User: How can a binder grip a surface that mixes exposed backbone, small nonpolar patches and scattered charges? The target is an SDR family NAD(P)-dependent oxidoreductase from Actinomycetes.

Target: MAHYQPTDGIVVVTGGASGIGLALAQRFAADGARVVLADLDGARAARAAYALGEGHGGIGLDVTDEEAVARAVSRIEDELGPIGMWCSNAGVATPPGLGTDADWELAWGVHVLAHLYAARTVLPRMVERGRGHFLVTASAAGLLTELDVAAYAVSKHGAVALAEWLAIRYGGTGVTFSCLCPQGVRTPLLDGAPADSATLAAAPLLEPSQVADCVVEAIDEGRFLILPHPEVAQYSLNRVTDPDRWLGGMRKLYQRLHP

Starting binder: RRKEMEYMRNKENVKKNPKEIAKIIKRLIKSGELDNDELSEIFKIMIFDEDAFSAVVKEYFDEDFEDDEIDDQFEELILIVKEKFDDFLFINR

Folding the sequences together gives this model.
Amino acid sequence: MAHYQPTDGIVVVTGGASGIGLALAQRFAADGARVVLADLDGARAARAAYALGEGHGGIGLDVTDEEAVARAVSRIEDELGPIGMWCSNAGVATPPGLGTDADWELAWGVHVLAHLYAARTVLPRMVERGRGHFLVTASAAGLLTELDVAAYAVSKHGAVALAEWLAIRYGGTGVTFSCLCPQGVRTPLLDGAPADSATLAAAPLLEPSQVADCVVEAIDEGRFLILPHPEVAQYSLNRVTDPDRWLGGMRKLYQRLHP
Amino acid sequence: RRKEMEYMRNKENVKKNPKEIAKIIKRLIKSGELDNDELSEIFKIMIFDEDAFSAVVKEYFDEDFEDDEIDDQFEELILIVKEKFDDFLFINR
């Protein structure tokens, strides 16, 4: 049974003006979806929507502002129709190390609370209709531990946990869920990473279009966890089955990258 | 307002009179009376016609800008629009 139905309702992509979000929007539009790109940079969202062609939209949106998210959902559904897929994809980088309280508040807001706020307003609508798809962009850092940025690693673990909780709790409603956990992807977000970043060292970088292809394949196959770098699955197994050995290996990796 | 919108839909008027177009756009945005489709039309004009966009930027900020500043100034206009209108959703109709 095919699960990927891009023409069955509006597709909204947050963080949609760049990186993985833009690639998702482009791929969905190419498959016939009407797409709304949401981004903190509203001008870039509008220009990207224009470039996608007739029928697409763009909206400036701070995903950490719950009232703004609720208003955007209402506006999109009033103007364009029911949202069939919500891609909760916005992300932010914070400085390396333990980080300040402000770094943690920002990371938690964007990587966890944004998904919660979208879920609170989008999921009741999808449940009432008996269909929809909710995608959370997390990270391999949410399954493994990112070595350079504590707030990023912890908040991405939160994102994965929330996506899992939603998929379990909303089972049987007709709404489906997926959780995207990429490693290094050639994006503006990664351009700010230090040259000695563990992310840059861990695996070859993927193009955002390759990630979008993985997402469509996974959704069509009904897979919850989407791993564009498939080796992440084995790394996660190693972590769970022998955590002391895994920690030791990760310490050696970190020391090698920071001599 | 309807007359001004119809005037701006004529691409020859936009090409010939970018300063006049900019003054109309500034007045209409500041009025707070535009609906979402009218705002989308105005933003399409600025995306389509660089001279109209530059004139709007100059009218609002009294400055000339380099090409690499265009997205920053577009975002400033989006913020002004958000202040005056509820949750602007650009739609490429």

Advisor: It must replace water with hydrogen bonds and close packing. All structures and outcomes here are predicted, and none is measured. Each step edits the binder template, the best design so far.

User: What about D to E at position 86, I to N at 91 and N to V at 92?

Advisor: D86's backbone hydrogen-bonds to target R75, I91 contacts target L80, and N92 meets target Y50, G53, G55 and H56. Predicted binding is greatly reduced, with no reliable pose. Lost nonpolar packing or disturbed strand pairing may contribute.

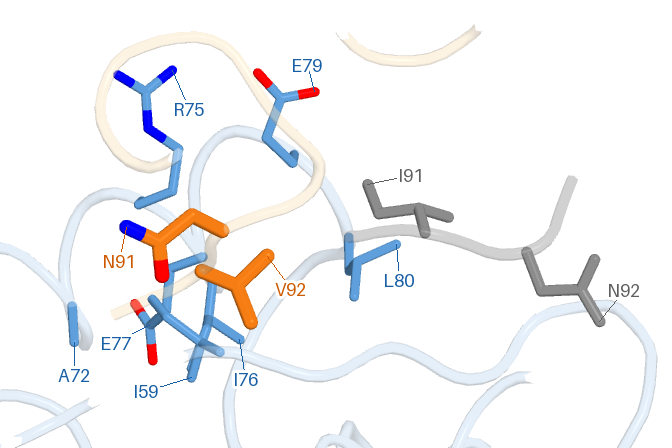
N92V and I91N overlaid on the template's pose near target E79 and L80, with old side chains gray, new ones orange and target residues blue. Each close-up shows one of several predicted models, with close polar atoms joined by dashes; the text goes by what most predictions agree on, which may be fewer bonds.

User: And I to K at position 91 with R to K at 93?

Advisor: I91 rests on target L80, while R93 grazes target E54 and E79. The predicted loss is large, and the binder's placement becomes uncertain. Lysine probably suits the leucine contact poorly.

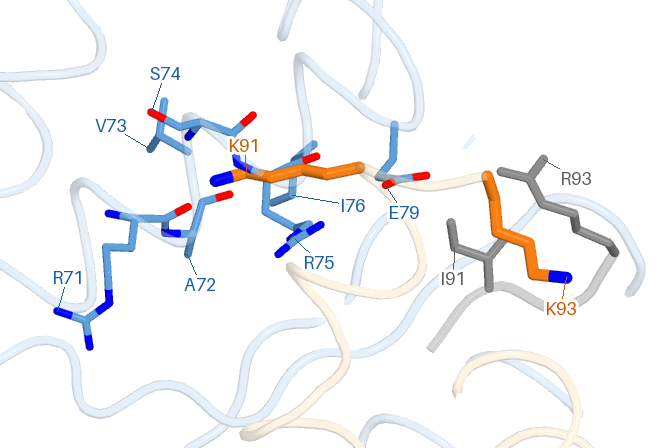
R93K and I91K overlaid on the template's pose near target I76 and E79.

User: V to I at position 56 and V to F at 81?

Advisor: Neither valine steadily touches the target. Predicted binding is essentially unchanged. Their replacements make no lasting contact either, which may explain it, although binder F43 now meets target A46.

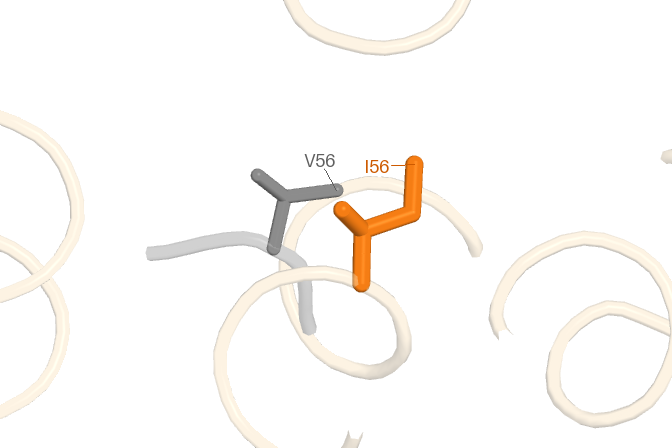
V56I, with no target residue nearby.

User: F to E at position 48, E to Q at 75 and I to F at 78?

Advisor: F48 brushes target Y50. E75 hydrogen-bonds to the backbone of target G42 and A43, near the acidic D41, and I78 lies against G42 and A43. The predicted gain is large, and this becomes the template.

E48 packs against and hydrogen-bonds to target Y50, Q75 keeps the backbone bonds while contacting target D41, and F78 also reaches target G60. Less repulsion, a new hydrogen bond and broader packing could all help, but none is isolated.

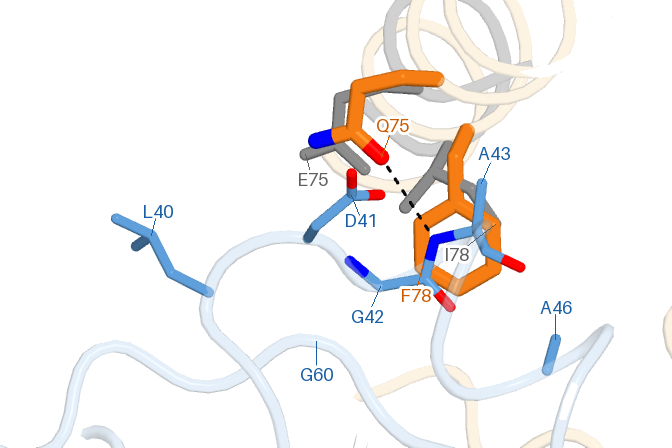
E75Q and I78F beside target D41, G42, A43 and G60.

User: I to D at position 70 and F to K at 78?

Advisor: I70 skims target R47, and F78 covers target G42, A43 and G60. The variant ranks far worse. D70 stays marginal, K78 hardly touches the patch, and Q75 loses contacts with target D41 and A43. A flexible, charged chain likely cannot replace the flat ring.

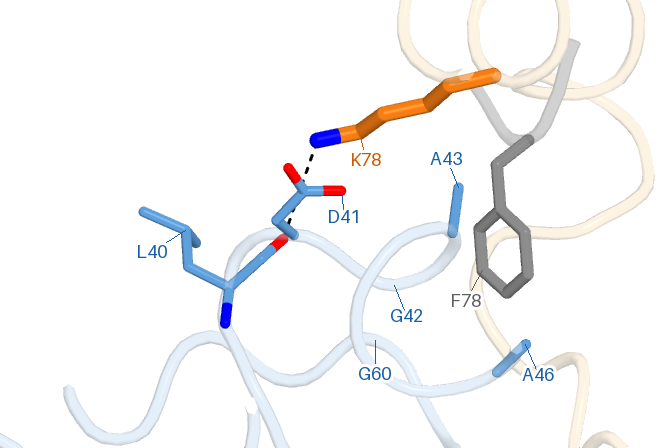
F78K beside target G42, A43 and G60.

User: E to D at position 69 and F to Y at 88?

Advisor: E69 has no steady target contact, and F88 grazes target G58 and I59. The predicted effect is negative. Both replacements sit much as before, so the contacts do not explain the loss.

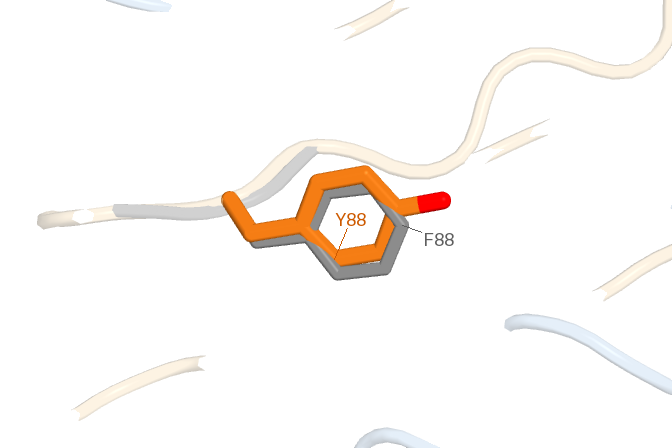
F88Y, with no target residue close enough to draw.

User: Q to K at position 75 and I to K at 91?

Advisor: Q75 engages target D41, G42 and A43, and I91 contacts target L80. This is predicted to bind far worse. The pose shifts, K75 has no stable partner, and K91 only brushes target E79. Both original side chains may help hold the binder in place.

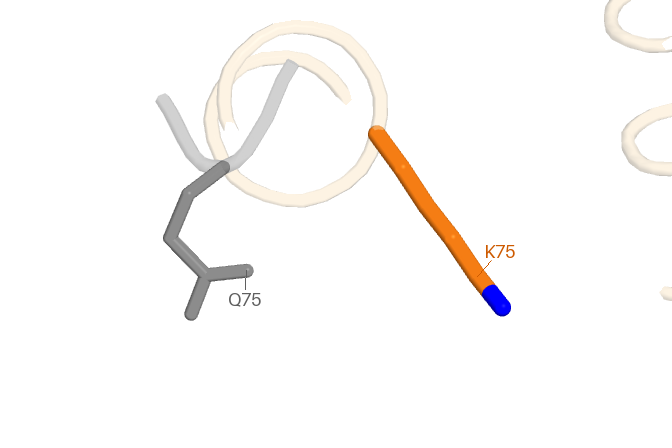
Q75K, with the old binder overlaid on the new pose.

User: D to N at position 87 and R to L at 93?

Advisor: D87 forms a salt bridge with target R71 and a backbone hydrogen bond to target R75, while R93 skims target E54 and E79. Predicted binding is about unchanged, so the template stays. N87 contacts R71 and bonds to its backbone, and L93 grazes E54. The salt bridge appears dispensable.

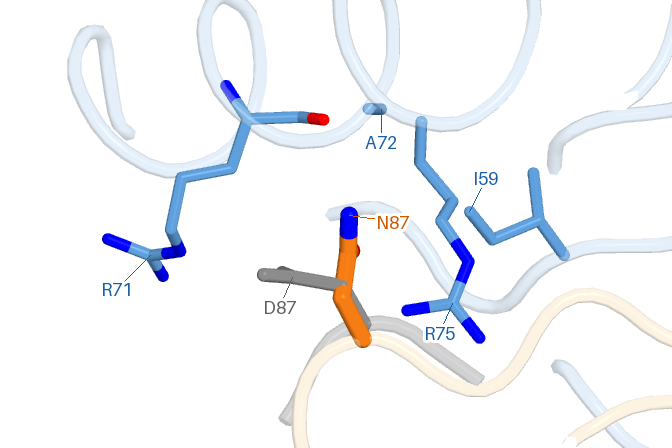
D87N beside target R71 and R75.

User: F to E at position 74 and F to Q at 90?

Advisor: F74 leans on target R47. F90 sits against target A46, A49 and Y50 and pairs with the backbone of G58. A large predicted loss follows, leaving no dependable pose. Polar side chains presumably fail to replace the aromatic packing.

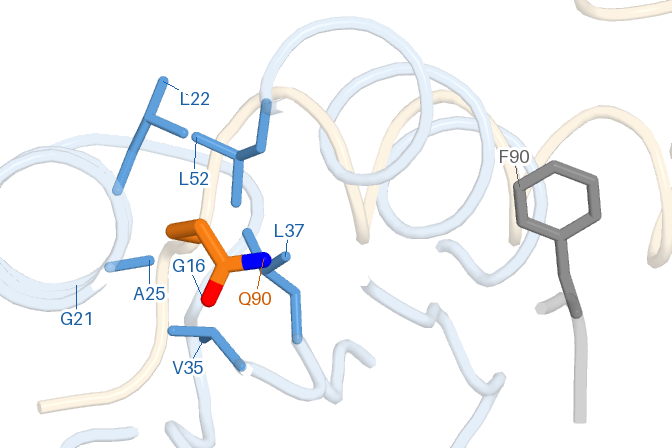
F90Q overlaid on the template's pose, with target V35, L37 and L52.

User: D to Q at position 86 and I to K at 91?

Advisor: D86's backbone bonds to target R75, and I91 touches target L80. Predicted binding is sharply reduced, and the binder cannot be placed reliably. Every step replacing I91 fares badly, suggesting a need for nonpolar packing, though it is never edited alone.

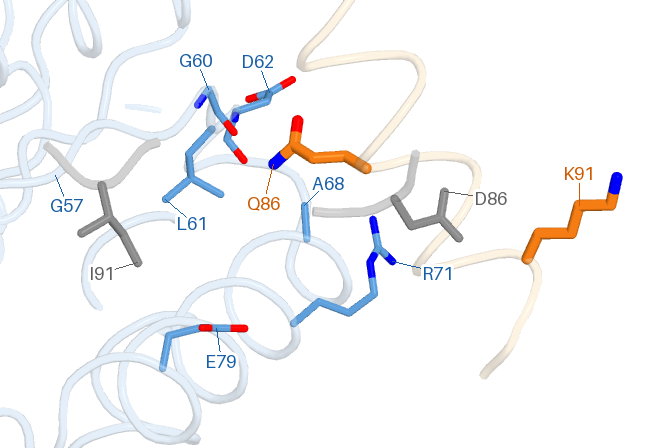
D86Q and I91K overlaid on the template's pose, with target R71 and E79.

User: K to W at position 44 and Q to N at 75?

Advisor: K44 lies against target Y50, and Q75 bonds to the backbone of target G42 and A43. The pair ranks far worse. W44 still meets Y50, but N75 only skims target D41 and A43. Asparagine is probably too short for those hydrogen bonds.

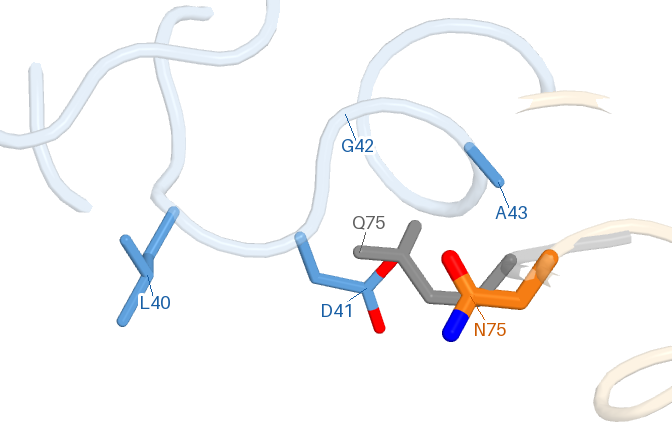
Q75N beside target L40, D41, G42 and A43.

User: I to K at position 47 and L to I at 89?

Advisor: I47 contacts target R47 and Y50, while L89 nestles among target I59, R75, I76, E79 and L80. The predicted effect is strongly negative. K47 loses target R47, and I89 loses target E79 and L80. Charge repulsion and altered branching are both plausible causes.

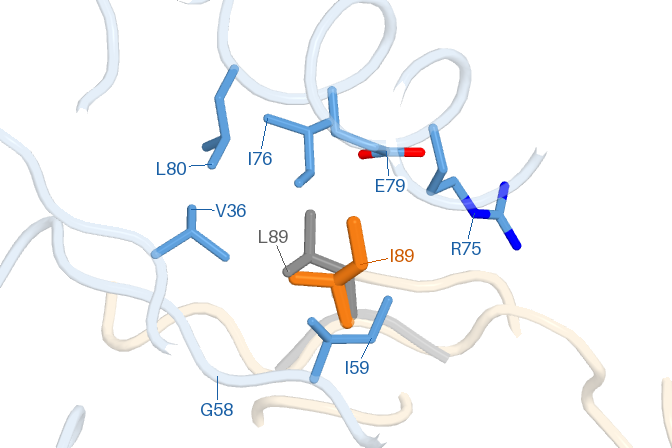
L89I among target I59, R75, I76, E79 and L80.

User: K to Q at position 82 and D to G at 87?

Advisor: In this template K82 lacks a steady contact, and D87 engages target R71 and R75. Predicted binding is improved, and both edits carry forward. Q82 rests on target G60, G87 keeps only the backbone bond to R75, and Q75 adds a bond to target L40's backbone. Glycine's flexibility may let the neighboring helix settle.

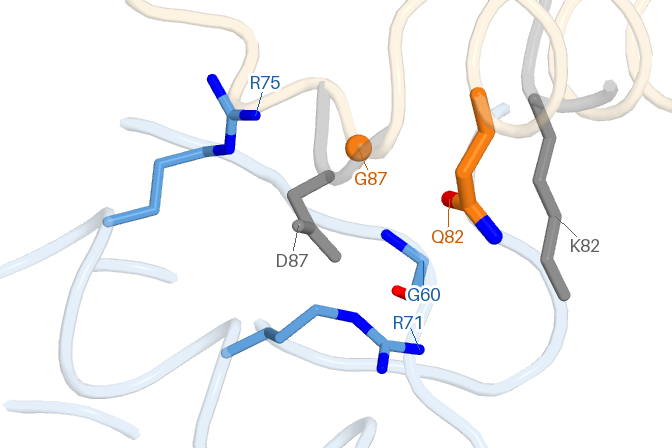
D87G and K82Q beside target G60, R71 and R75.

User: N to K at position 36 and F to R at 53?

Advisor: N36 contacts target E79, and F53 brushes target R47. This ranks better and becomes the template. K36 still meets E79, while binder D37 no longer sits close to that like charge, which may help. R53 lies near the positive target R47, so its contacts offer no explanation.

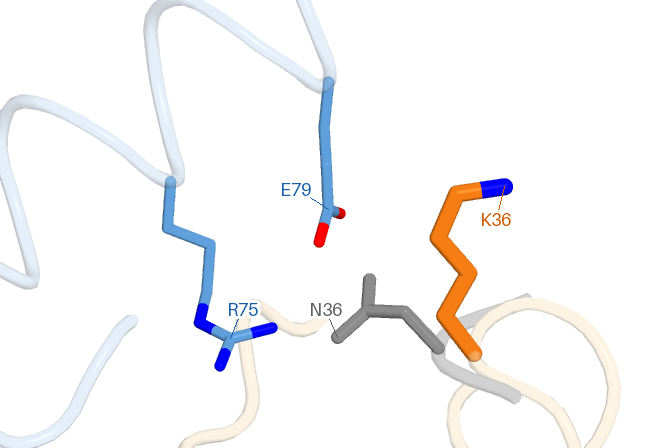
N36K beside target R75 and E79.

User: Which design ranks best overall?

Advisor: The template carrying K36, E48, R53, Q75, F78, Q82 and G87 does. It is predicted to bind far better than the start, with a confidently modelled interface.

Its sequence: RRKEMEYMRNKENVKKNPKEIAKIIKRLIKSGELDKDELSEIFKIMIEDEDARSAVVKEYFDEDFEDDEIDDQFQELFLIVQEKFDGFLFINR

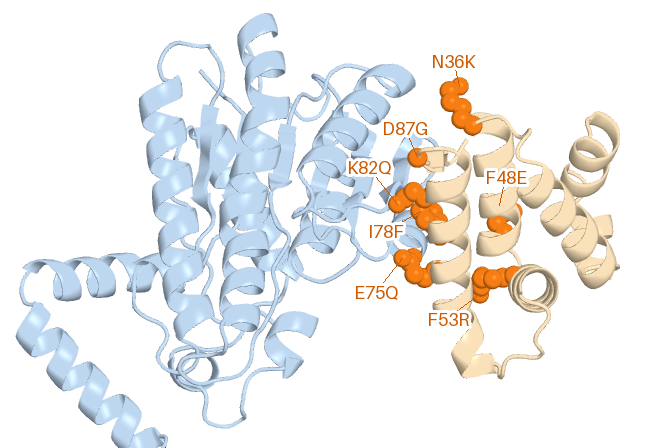
The whole final complex, with the target pale blue, the binder pale orange and side chains that differ from the start as orange spheres.

User: What does this target want from a binder?

Advisor: The predictions favor a binder strand pairing with the backbone of target G55, H56 and G58, supported by nonpolar side chains: leucine at 89 against target I59 and I76, phenylalanine at 90 over target A46 and A49, and isoleucine at 91 on target L80.

On the binder's helices, they favor aromatic rings at 74 and 78 around target A43, and glutamines at 75 and 82 to reach exposed backbone. Binder I47 and E48 supply packing and a hydrogen bond at target Y50.

They disfavor lysine at 47, 75, 78 or 91, a shorter amide at 75, isoleucine at 89, and polar replacements at 74 and 90. Because the edits come in groups, each single-position preference remains an inference.